A phenylalanine, next to last in its chain, marks the binding site on this sulfurtransferase from Cytophagales, the target of a series of nanobody variants.

Target sequence: MKQIIEIELFDIEKLKNFLVVDIREREEFLEKNIGGINIPAHEITTRIAEIEAKENLVIVCSNGLRSSIMARVIHKKIPTANVYHLSEGIFQ

Starting nanobody: QLQLVESGGGLVQAGGSLRLSCTASGSSWLMGWFRQGPGKEREFVAVINTISGRTYYVDSVKGRFTISRDNAKNTLYLQMNSLKSEDTAVYYCAAVRIGGVFNLYWGKGTRVTVSS

Predicted structure:
């Protein structure tokens, strides 16, 4: 089982090559985002193929709460990946 | 690409103050300051989330340094008060954008020398 590690906001240099997955709803992403690939949390299972070839993933949402849960779910589906989440989210 | 231009460095006596500025060519998610002292590795100083306004500082500067941003001018500031000789370093502006991955950009740096 690959580790899931919380990353503080100031540790961004460690994540510079990670694929950023924004798990917010499509409407939230379209209204306001700072980049990344948008896969709403409820679509992760059906869209896992879009990210399963990646070794390094960071999961983000607004305040970090949803992404902490979804990082665990994604890691179970892609055991070979290093899955991280931002504990502070992207907007908090 | 994002360009970052620092200014405001110089020579200041211990106990004094200095304000650094960094003008960015575009918007970003995070902006912050790093520094590299003589014979040392580059270290984190402060960061601001440009959207929420949340800030974070390394412990050694808390209470002395203040990071802030002028949204209208797309300019980042670092107000440095109660300067110590250990604050002598080249100060680098940094910014993060997300375009599939985190994209980290650096300025060229501005030198701060604190004399005793």
């Amino acid at each position: 089982m690959k580790q899931i590690i919380e990353i503080e906001l100031f540790d961004i240099e460690k994540l510079k090559n990670f694929l950023v997955v924004d798990i917010r709803e499509r409407e939230e992403f379209l209204e306001k985002n700072i980049g990344g690939i948008n896969i709403p949390a409820h679509e992760i299972t059906t869209r896992i193929a879009e990210i399963e070839a990646k070794e390094n993933l960071v999961i983000v949402c607004s305040n970090g709460l949803r992404s902490s849960i979804m990082a665990r779910v994604i890691h179970k589906k892609i055991p070979t990946a290093n899955v991280y989440h931002l504990s502070e989210g992207i907007f908090q | 690409q994002l360009q970052l231009v620092e200014s405001g460095g110089g020579l200041v006596q211990a106990g004094g103050s200095l304000r650094l500025s960094c003008t960015a060519s575009g918007s970003s998610w995070l902006m912050g300051w790093f520094r590299q002292g003589p014979g040392k590795e580059r270290e984190f100083v402060a960061v601001i989330n440009t959207i929420s306004g949340r800030t974070y500082y390394v412990d050694s500067v808390k209470g002395r340094f203040t990071i802030s941003r002028d949204n209208a001018k797309n300019t980042l500031y670092l107000q440095m008060n109660s300067l110590k000789s250990e604050d002598t370093a080249v100060y680098y502006c940094a910014a993060v954008r997300i375009g599939g991955v985190f994209n980290l950009y650096w300025g060229k740096g501005t030198r701060v020398t604190v004399s005793s």

Every structure and outcome here is a prediction, with no measurement behind it. Numbering is sequential along each chain, not by an antibody scheme. Each step makes replacements in the current lead, the best binder so far, and only improvements carry forward.

## Step 1

Would changing arginine 54 to glutamine and isoleucine 98 to phenylalanine hurt binding?

Yes, it is predicted to hurt. Arg54 forms a salt bridge with target Glu88, and Ile98 rests against target Val20, Ile34 and Gly35. The variant cannot be placed reliably, so lost charge and added bulk are only possible causes.

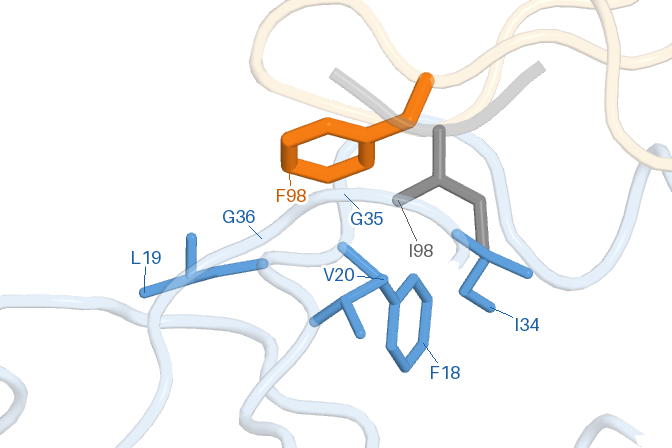
Isoleucine 98 (gray) to phenylalanine (orange), with target residues including Val20, Ile34 and Gly35 in blue. The close-ups each come from a single predicted structure, whose polar contacts are dashed; the description keeps to bonds found in a majority of the models.

## Step 2

Does changing glycine 100 to leucine cost any affinity?

No, it is predicted to help, and this becomes the current lead. The backbone hydrogen bond to target Val20 persists, while binder Gly99 gains one to target Gly36 and binder Arg42 pairs with target Glu13. Leucine, less flexible than glycine, may steady the loop.

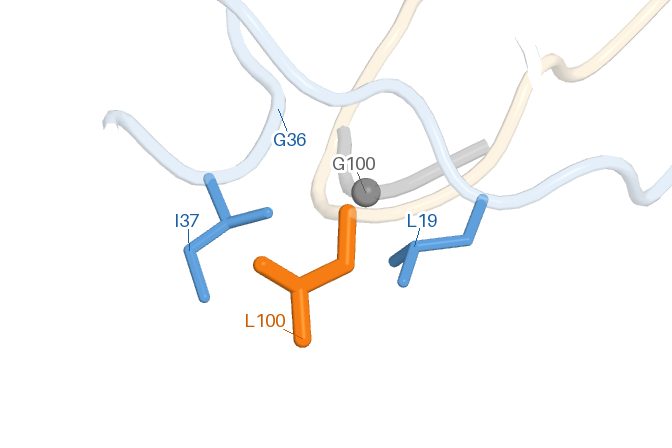
Glycine 100 to leucine, near target Leu19, Gly36 and Ile37.

## Step 3

What happens on changing valine 101 to isoleucine and phenylalanine 102 to tyrosine?

Predicted binding falls sharply, with no dependable arrangement of the complex. Val101 lies against target Asn17 and Phe18, and Phe102 against Ile12, Leu15 and Val20. A hydroxyl may suit that greasy patch poorly, though neither replacement is isolated here.

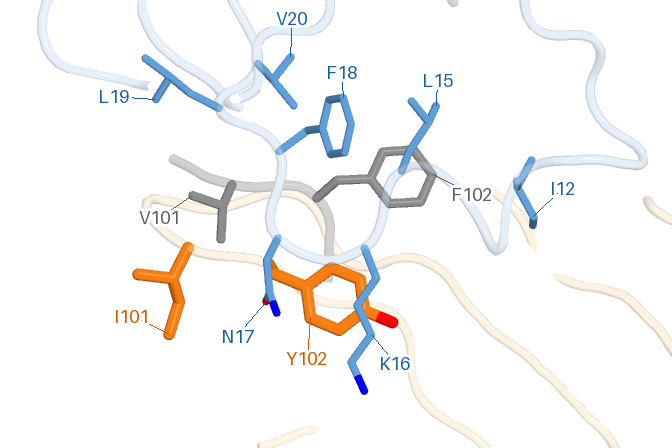
Valine 101 to isoleucine and phenylalanine 102 to tyrosine, overlaid on the earlier pose near target Leu15 and Phe18.

## Step 4

Would changing tyrosine 56 to leucine and isoleucine 98 to serine give a firmer hold?

No, the modelled hold is looser. Leu56 touches target Phe10 but cannot make tyrosine's hydrogen bonds to Glu88 and Gln92. Ser98 bonds to the backbone of target Ile34 while giving up Val20 and Gly35. Either loss could matter.

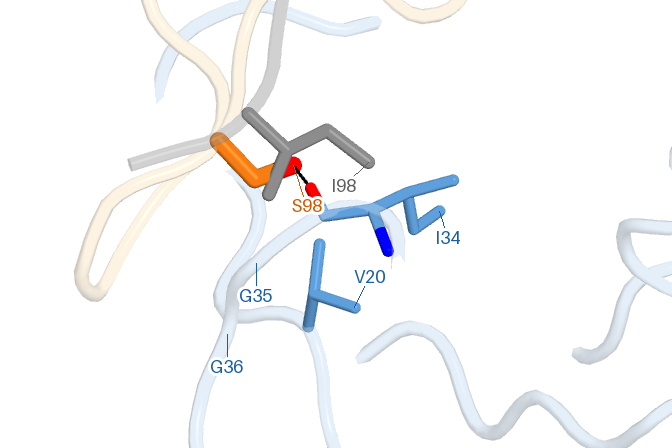
Isoleucine 98 to serine, near target Val20, Ile34 and Gly35.

## Step 5

Would changing tryptophan 29 to isoleucine and tyrosine 56 to asparagine hurt?

Yes, it is predicted to hurt badly, and the binder's placement becomes uncertain. Trp29 covers target Ile34, Leu86 and Ile90 and hydrogen-bonds to the Ile90 backbone, while Tyr56 reaches target Leu9, Glu88 and Gln92. Smaller side chains probably cannot span these surfaces.

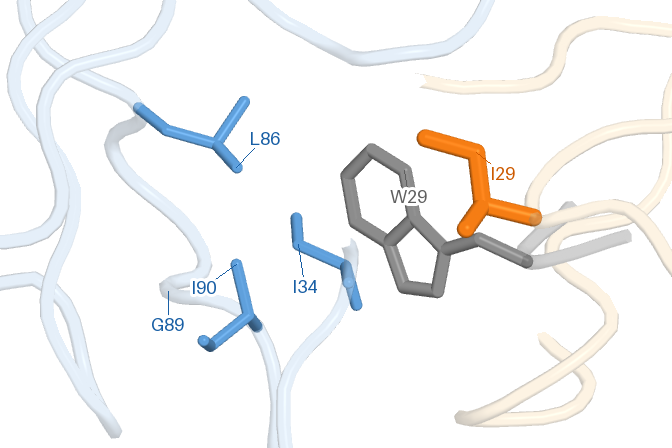
Tryptophan 29 to isoleucine, near target Ile34, Leu86 and Ile90.

## Step 6

Does binding suffer from changing valine 96 to isoleucine and leucine 104 to arginine?

Yes, computed binding suffers greatly. Ile96 meets target Ile12 and Leu15, where valine only grazes Ile12. Arg104 keeps leucine's contact with target Glu13 but approaches the positive Lys16, and binder Arg42 loses its salt bridge. Unfavorable charge may outweigh the extra packing.

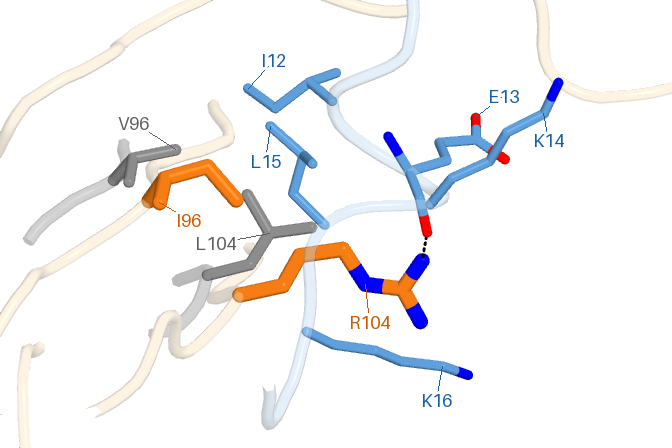
Valine 96 to isoleucine and leucine 104 to arginine, near target Ile12, Glu13 and Lys16.

## Step 7

What does changing serine 52 to histidine do?

Predicted binding decreases. Serine brushes target Phe91 and Gln92, and histidine leans more fully on Gln92. However, binder Trp29 and Asn49 both lose their hydrogen bonds to target Ile90, suggesting that the ring unsettles its neighbors.

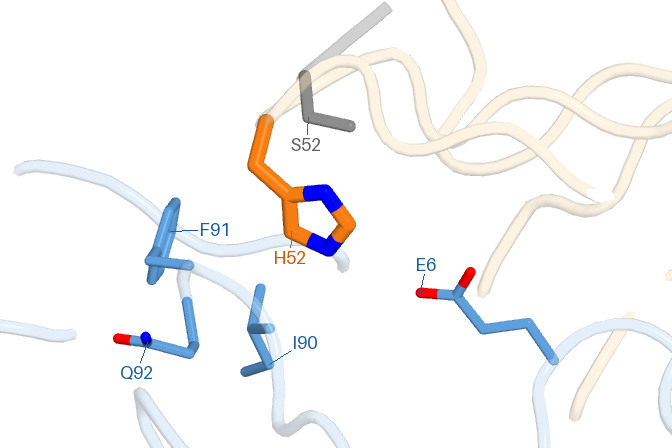
Serine 52 to histidine, near target Ile90, Phe91 and Gln92.

## Step 8

Would the binder hold more firmly after changing isoleucine 51 to phenylalanine and phenylalanine 102 to valine?

Yes, a firmer hold is expected, and both replacements carry forward. Phe51 keeps target Phe91 and adds Lys32 and Ile34, plausibly through its broader face. Val102 trades target Ile12 and Val20 for Lys16, retaining Leu15 and the backbone bonds to Asn17 and Phe18. This step alone cannot divide the credit.

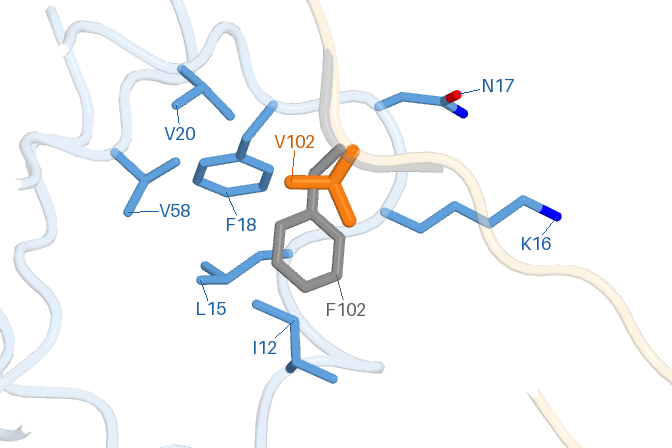
Phenylalanine 102 to valine, near target Ile12, Leu15 and Lys16.

## Step 9

Would changing valine 102 to aspartate weaken binding?

Yes, severely, by prediction, and no reliable complex emerges. Valine sits against target Leu15 and Lys16 where the two backbones pair. Partly burying a carboxylate there is probably costly, even beside a lysine.

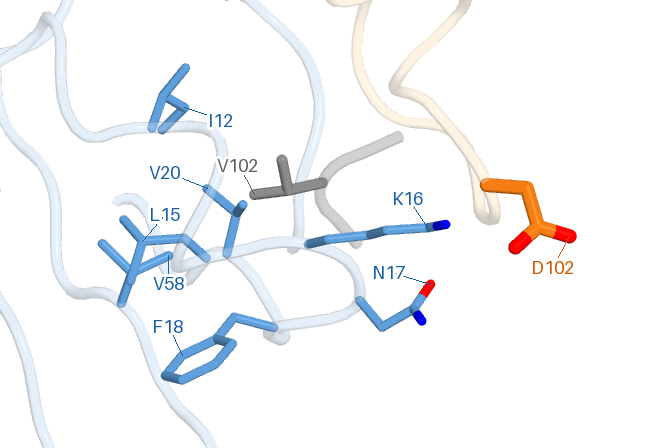
Valine 102 to aspartate, overlaid on the earlier pose near target Leu15 and Lys16.

## Step 10

Is there any harm in changing asparagine 49 to tyrosine?

Yes, predicted binding suffers heavily. Asparagine's hydrogen bond to the backbone of target Ile90 gives way to a glancing contact with Leu9, and binder Trp29 and Leu30 lose target Ile12. The ring seems unable to substitute for a compact amide.

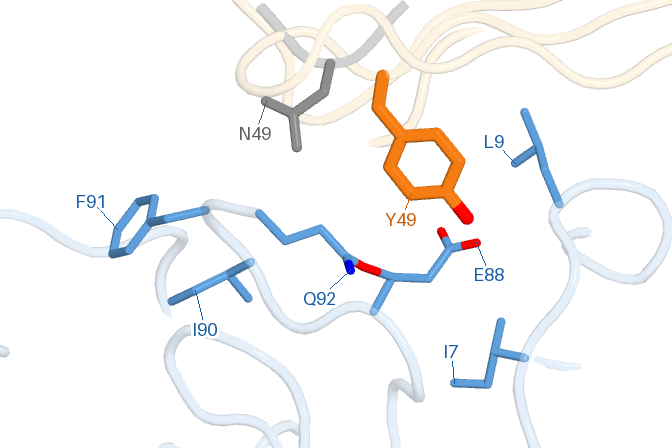
Asparagine 49 to tyrosine, near target Leu9 and Ile90.

## Step 11

What happens on returning valine 102 to phenylalanine?

Computed binding decreases, so valine is preferred in this background. The ring regains target Ile12 and Val20, but binder positions 102 and 104 both leave target Lys16, and binder Tyr56 loses its hydrogen bond to target Glu88. More local packing need not improve the whole interface.

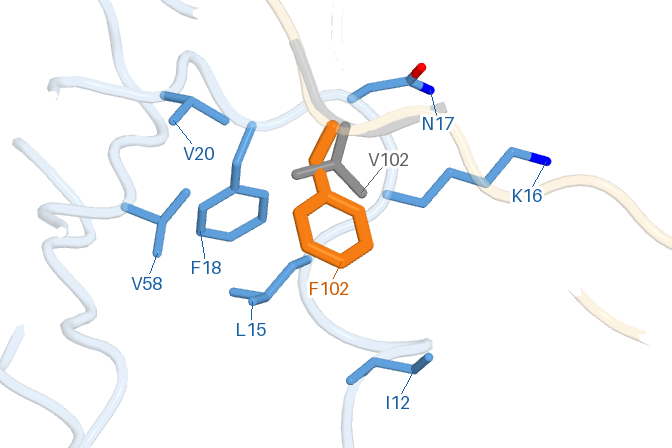
Valine 102 to phenylalanine, near target Ile12, Leu15 and Val20.

## Step 12

Would changing tryptophan 29 to isoleucine and leucine 30 to tyrosine tighten the grip?

No, the predicted grip loosens. Tyr30 keeps leucine's contacts with target Leu9 and Ile12, but Ile29 merely skims target Ile34. Losing tryptophan's broad packing and its bond to target Ile90 is the likelier cause.

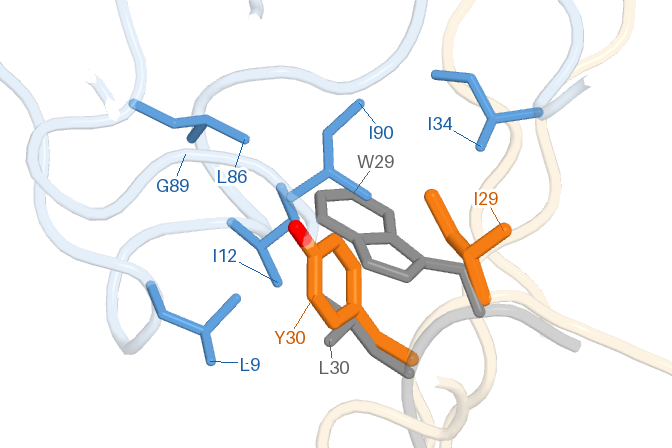
Tryptophan 29 to isoleucine and leucine 30 to tyrosine, near target Leu9, Ile12 and Ile34.

## Step 13

Would changing leucine 30 to phenylalanine and phenylalanine 51 to tyrosine hurt?

Yes, it is expected to. Tyr51 retains the ring's contacts and adds a hydrogen bond to the backbone of target Asn33. Yet Phe30 loses target Ile12, and binder Trp29 loses target Leu9, perhaps costing more than the new bond repays.

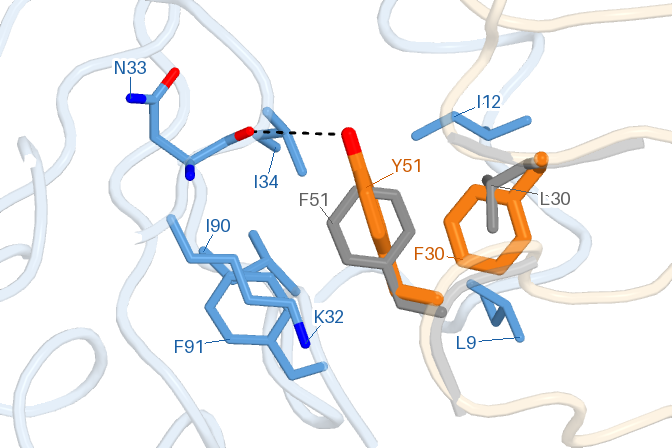
Leucine 30 to phenylalanine and phenylalanine 51 to tyrosine, near target Leu9, Asn33 and Phe91.

## Step 14

Does changing isoleucine 98 to glutamine and leucine 100 to isoleucine impair binding?

Yes, modelled binding suffers. Polar Gln98 keeps target Ile34 but loses Val20 and Gly35. Ile100 preserves the backbone bond to target Val20 without leucine's contact with Gly36. Thinner packing may be responsible, along with the lost salt bridge at binder Arg54.

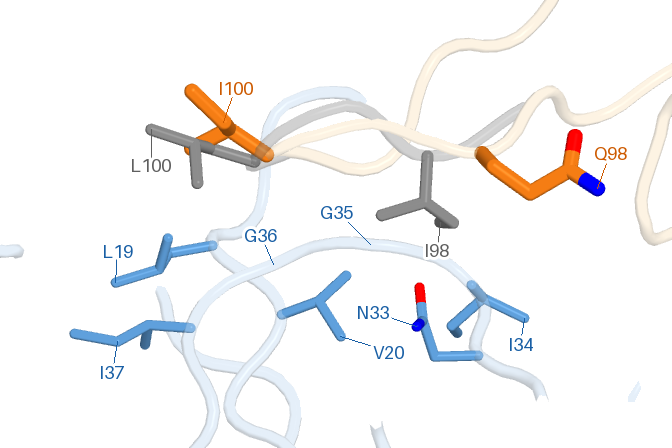
Isoleucine 98 to glutamine and leucine 100 to isoleucine, near target Val20, Ile34 and Gly36.

## Step 15

What follows from changing tryptophan 29 to aspartate and isoleucine 98 to tyrosine?

Predicted binding drops steeply, leaving no trustworthy structure. Both original residues cover hydrophobic surface around target Ile34, which probably accommodates a small acid at 29 or a bulky ring at 98 poorly.

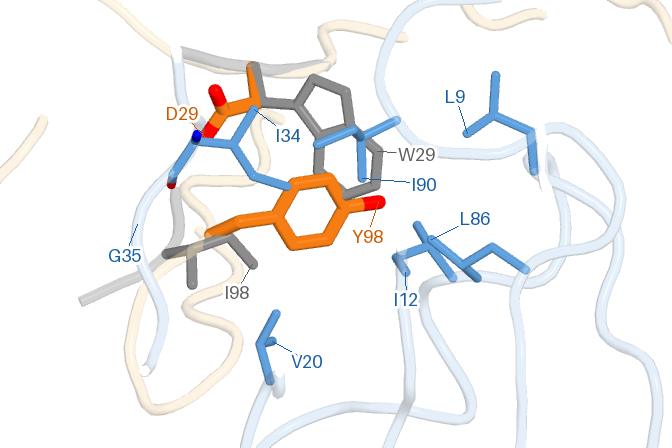
Tryptophan 29 to aspartate and isoleucine 98 to tyrosine, overlaid on the earlier pose near target Val20, Ile34 and Ile90.

## Step 16

Would the binder hold better on changing valine 102 to tyrosine?

No, it is predicted to hold far less firmly. Valine fits against target Leu15 and Lys16, whereas tyrosine's contacts are uncertain. Since phenylalanine does less harm here, the hydroxyl is a likely extra liability.

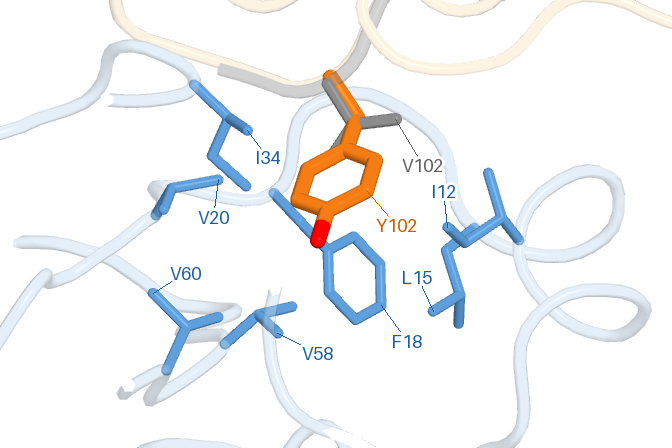
Valine 102 to tyrosine, near target Ile12, Leu15 and Val20.

## Step 17

Would changing asparagine 49 to isoleucine and isoleucine 98 to leucine do damage?

Yes, a large loss is predicted. Ile49 touches target Leu9 but forfeits the hydrogen bond to Ile90, while Leu98 keeps target Val20 and Ile34 without Gly35. The parallel with step 10 points toward the missing amide.

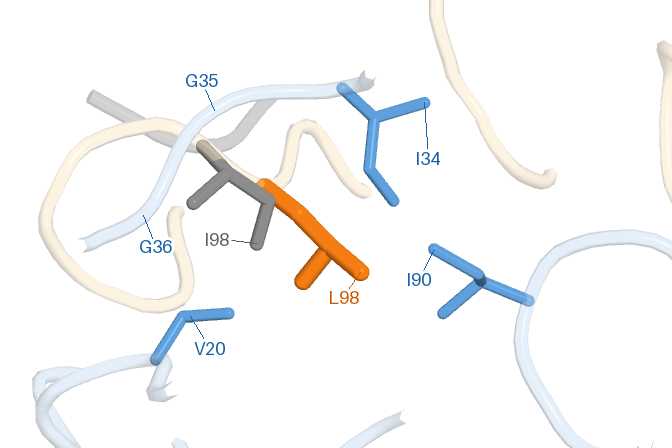
Isoleucine 98 to leucine, near target Val20, Ile34 and Gly35.

## Step 18

Does binding suffer from changing isoleucine 98 to valine and glycine 99 to aspartate?

No, predicted binding improves, and both join the current lead. Val98 still touches target Val20, Ile34 and Gly35, and Asp99 keeps the backbone bond to target Gly36. These unchanged contacts do not explain the gain.

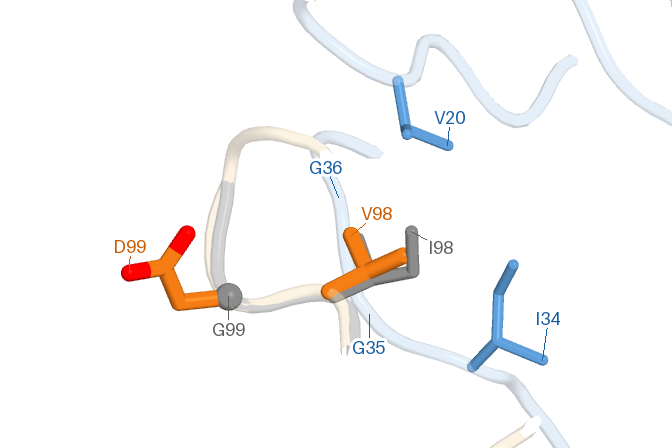
Isoleucine 98 to valine and glycine 99 to aspartate, near target Val20, Ile34 and Gly36.

## Step 19

What happens on changing tryptophan 29 to methionine and arginine 54 to serine?

Computed binding decreases greatly. Met29 retains target Ile34 but loses Leu86 and Ile90, hydrogen bond included. Ser54 scarcely reaches target Gln92 and cannot form the salt bridge to Glu88. Both losses plausibly contribute.

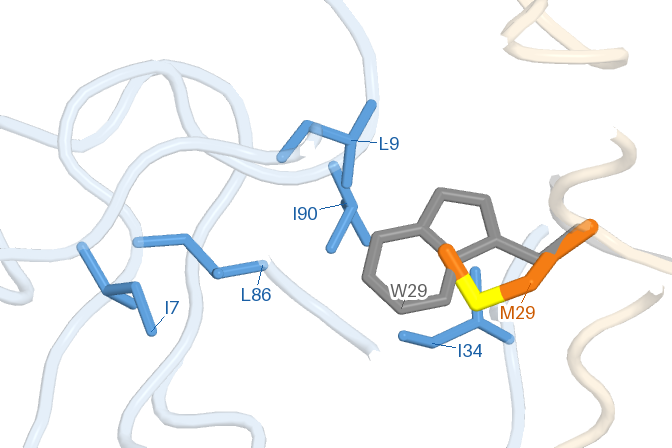
Tryptophan 29 to methionine, near target Ile34, Leu86 and Ile90.

## What the target wants

The best design comes from step 18: QLQLVESGGGLVQAGGSLRLSCTASGSSWLMGWFRQGPGKEREFVAVINTFSGRTYYVDSVKGRFTISRDNAKNTLYLQMNSLKSEDTAVYYCAAVRVDLVVNLYWGKGTRVTVSS

It combines isoleucine 51 to phenylalanine, isoleucine 98 to valine, glycine 99 to aspartate, glycine 100 to leucine and phenylalanine 102 to valine. It is predicted to bind far better than the start, with moderate confidence in the modelled interface.

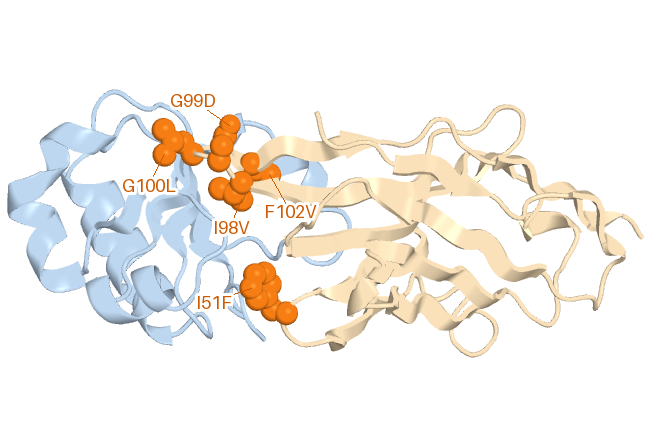
The final complex, with the target pale blue, the binder pale orange and side chains that differ from the start as orange spheres.

The predictions favor a binder whose Trp29 and Asn49 hydrogen-bond to the backbone of target Ile90, with the tryptophan also covering target Ile34 and Leu86. Around them, the preferred design sets Leu30 on target Ile12 and Phe51 on target Phe91, pairs Arg54 with target Glu88, and keeps a small Ser52 and an aromatic Tyr56.

They also favor backbone pairing of binder residues 99, 100 and 102 with target Gly36, Val20, Asn17 and Phe18, supported by leucine at 100 and compact, branched hydrophobic side chains at 98 and 102. Several of these preferences rest only on paired replacements.

On the binder, the predictions argue against shrinking Trp29, removing the amide at 49, placing polar or aromatic residues at 98, putting aspartate or tyrosine at 102, or bringing a positive charge at 104 near target Lys16.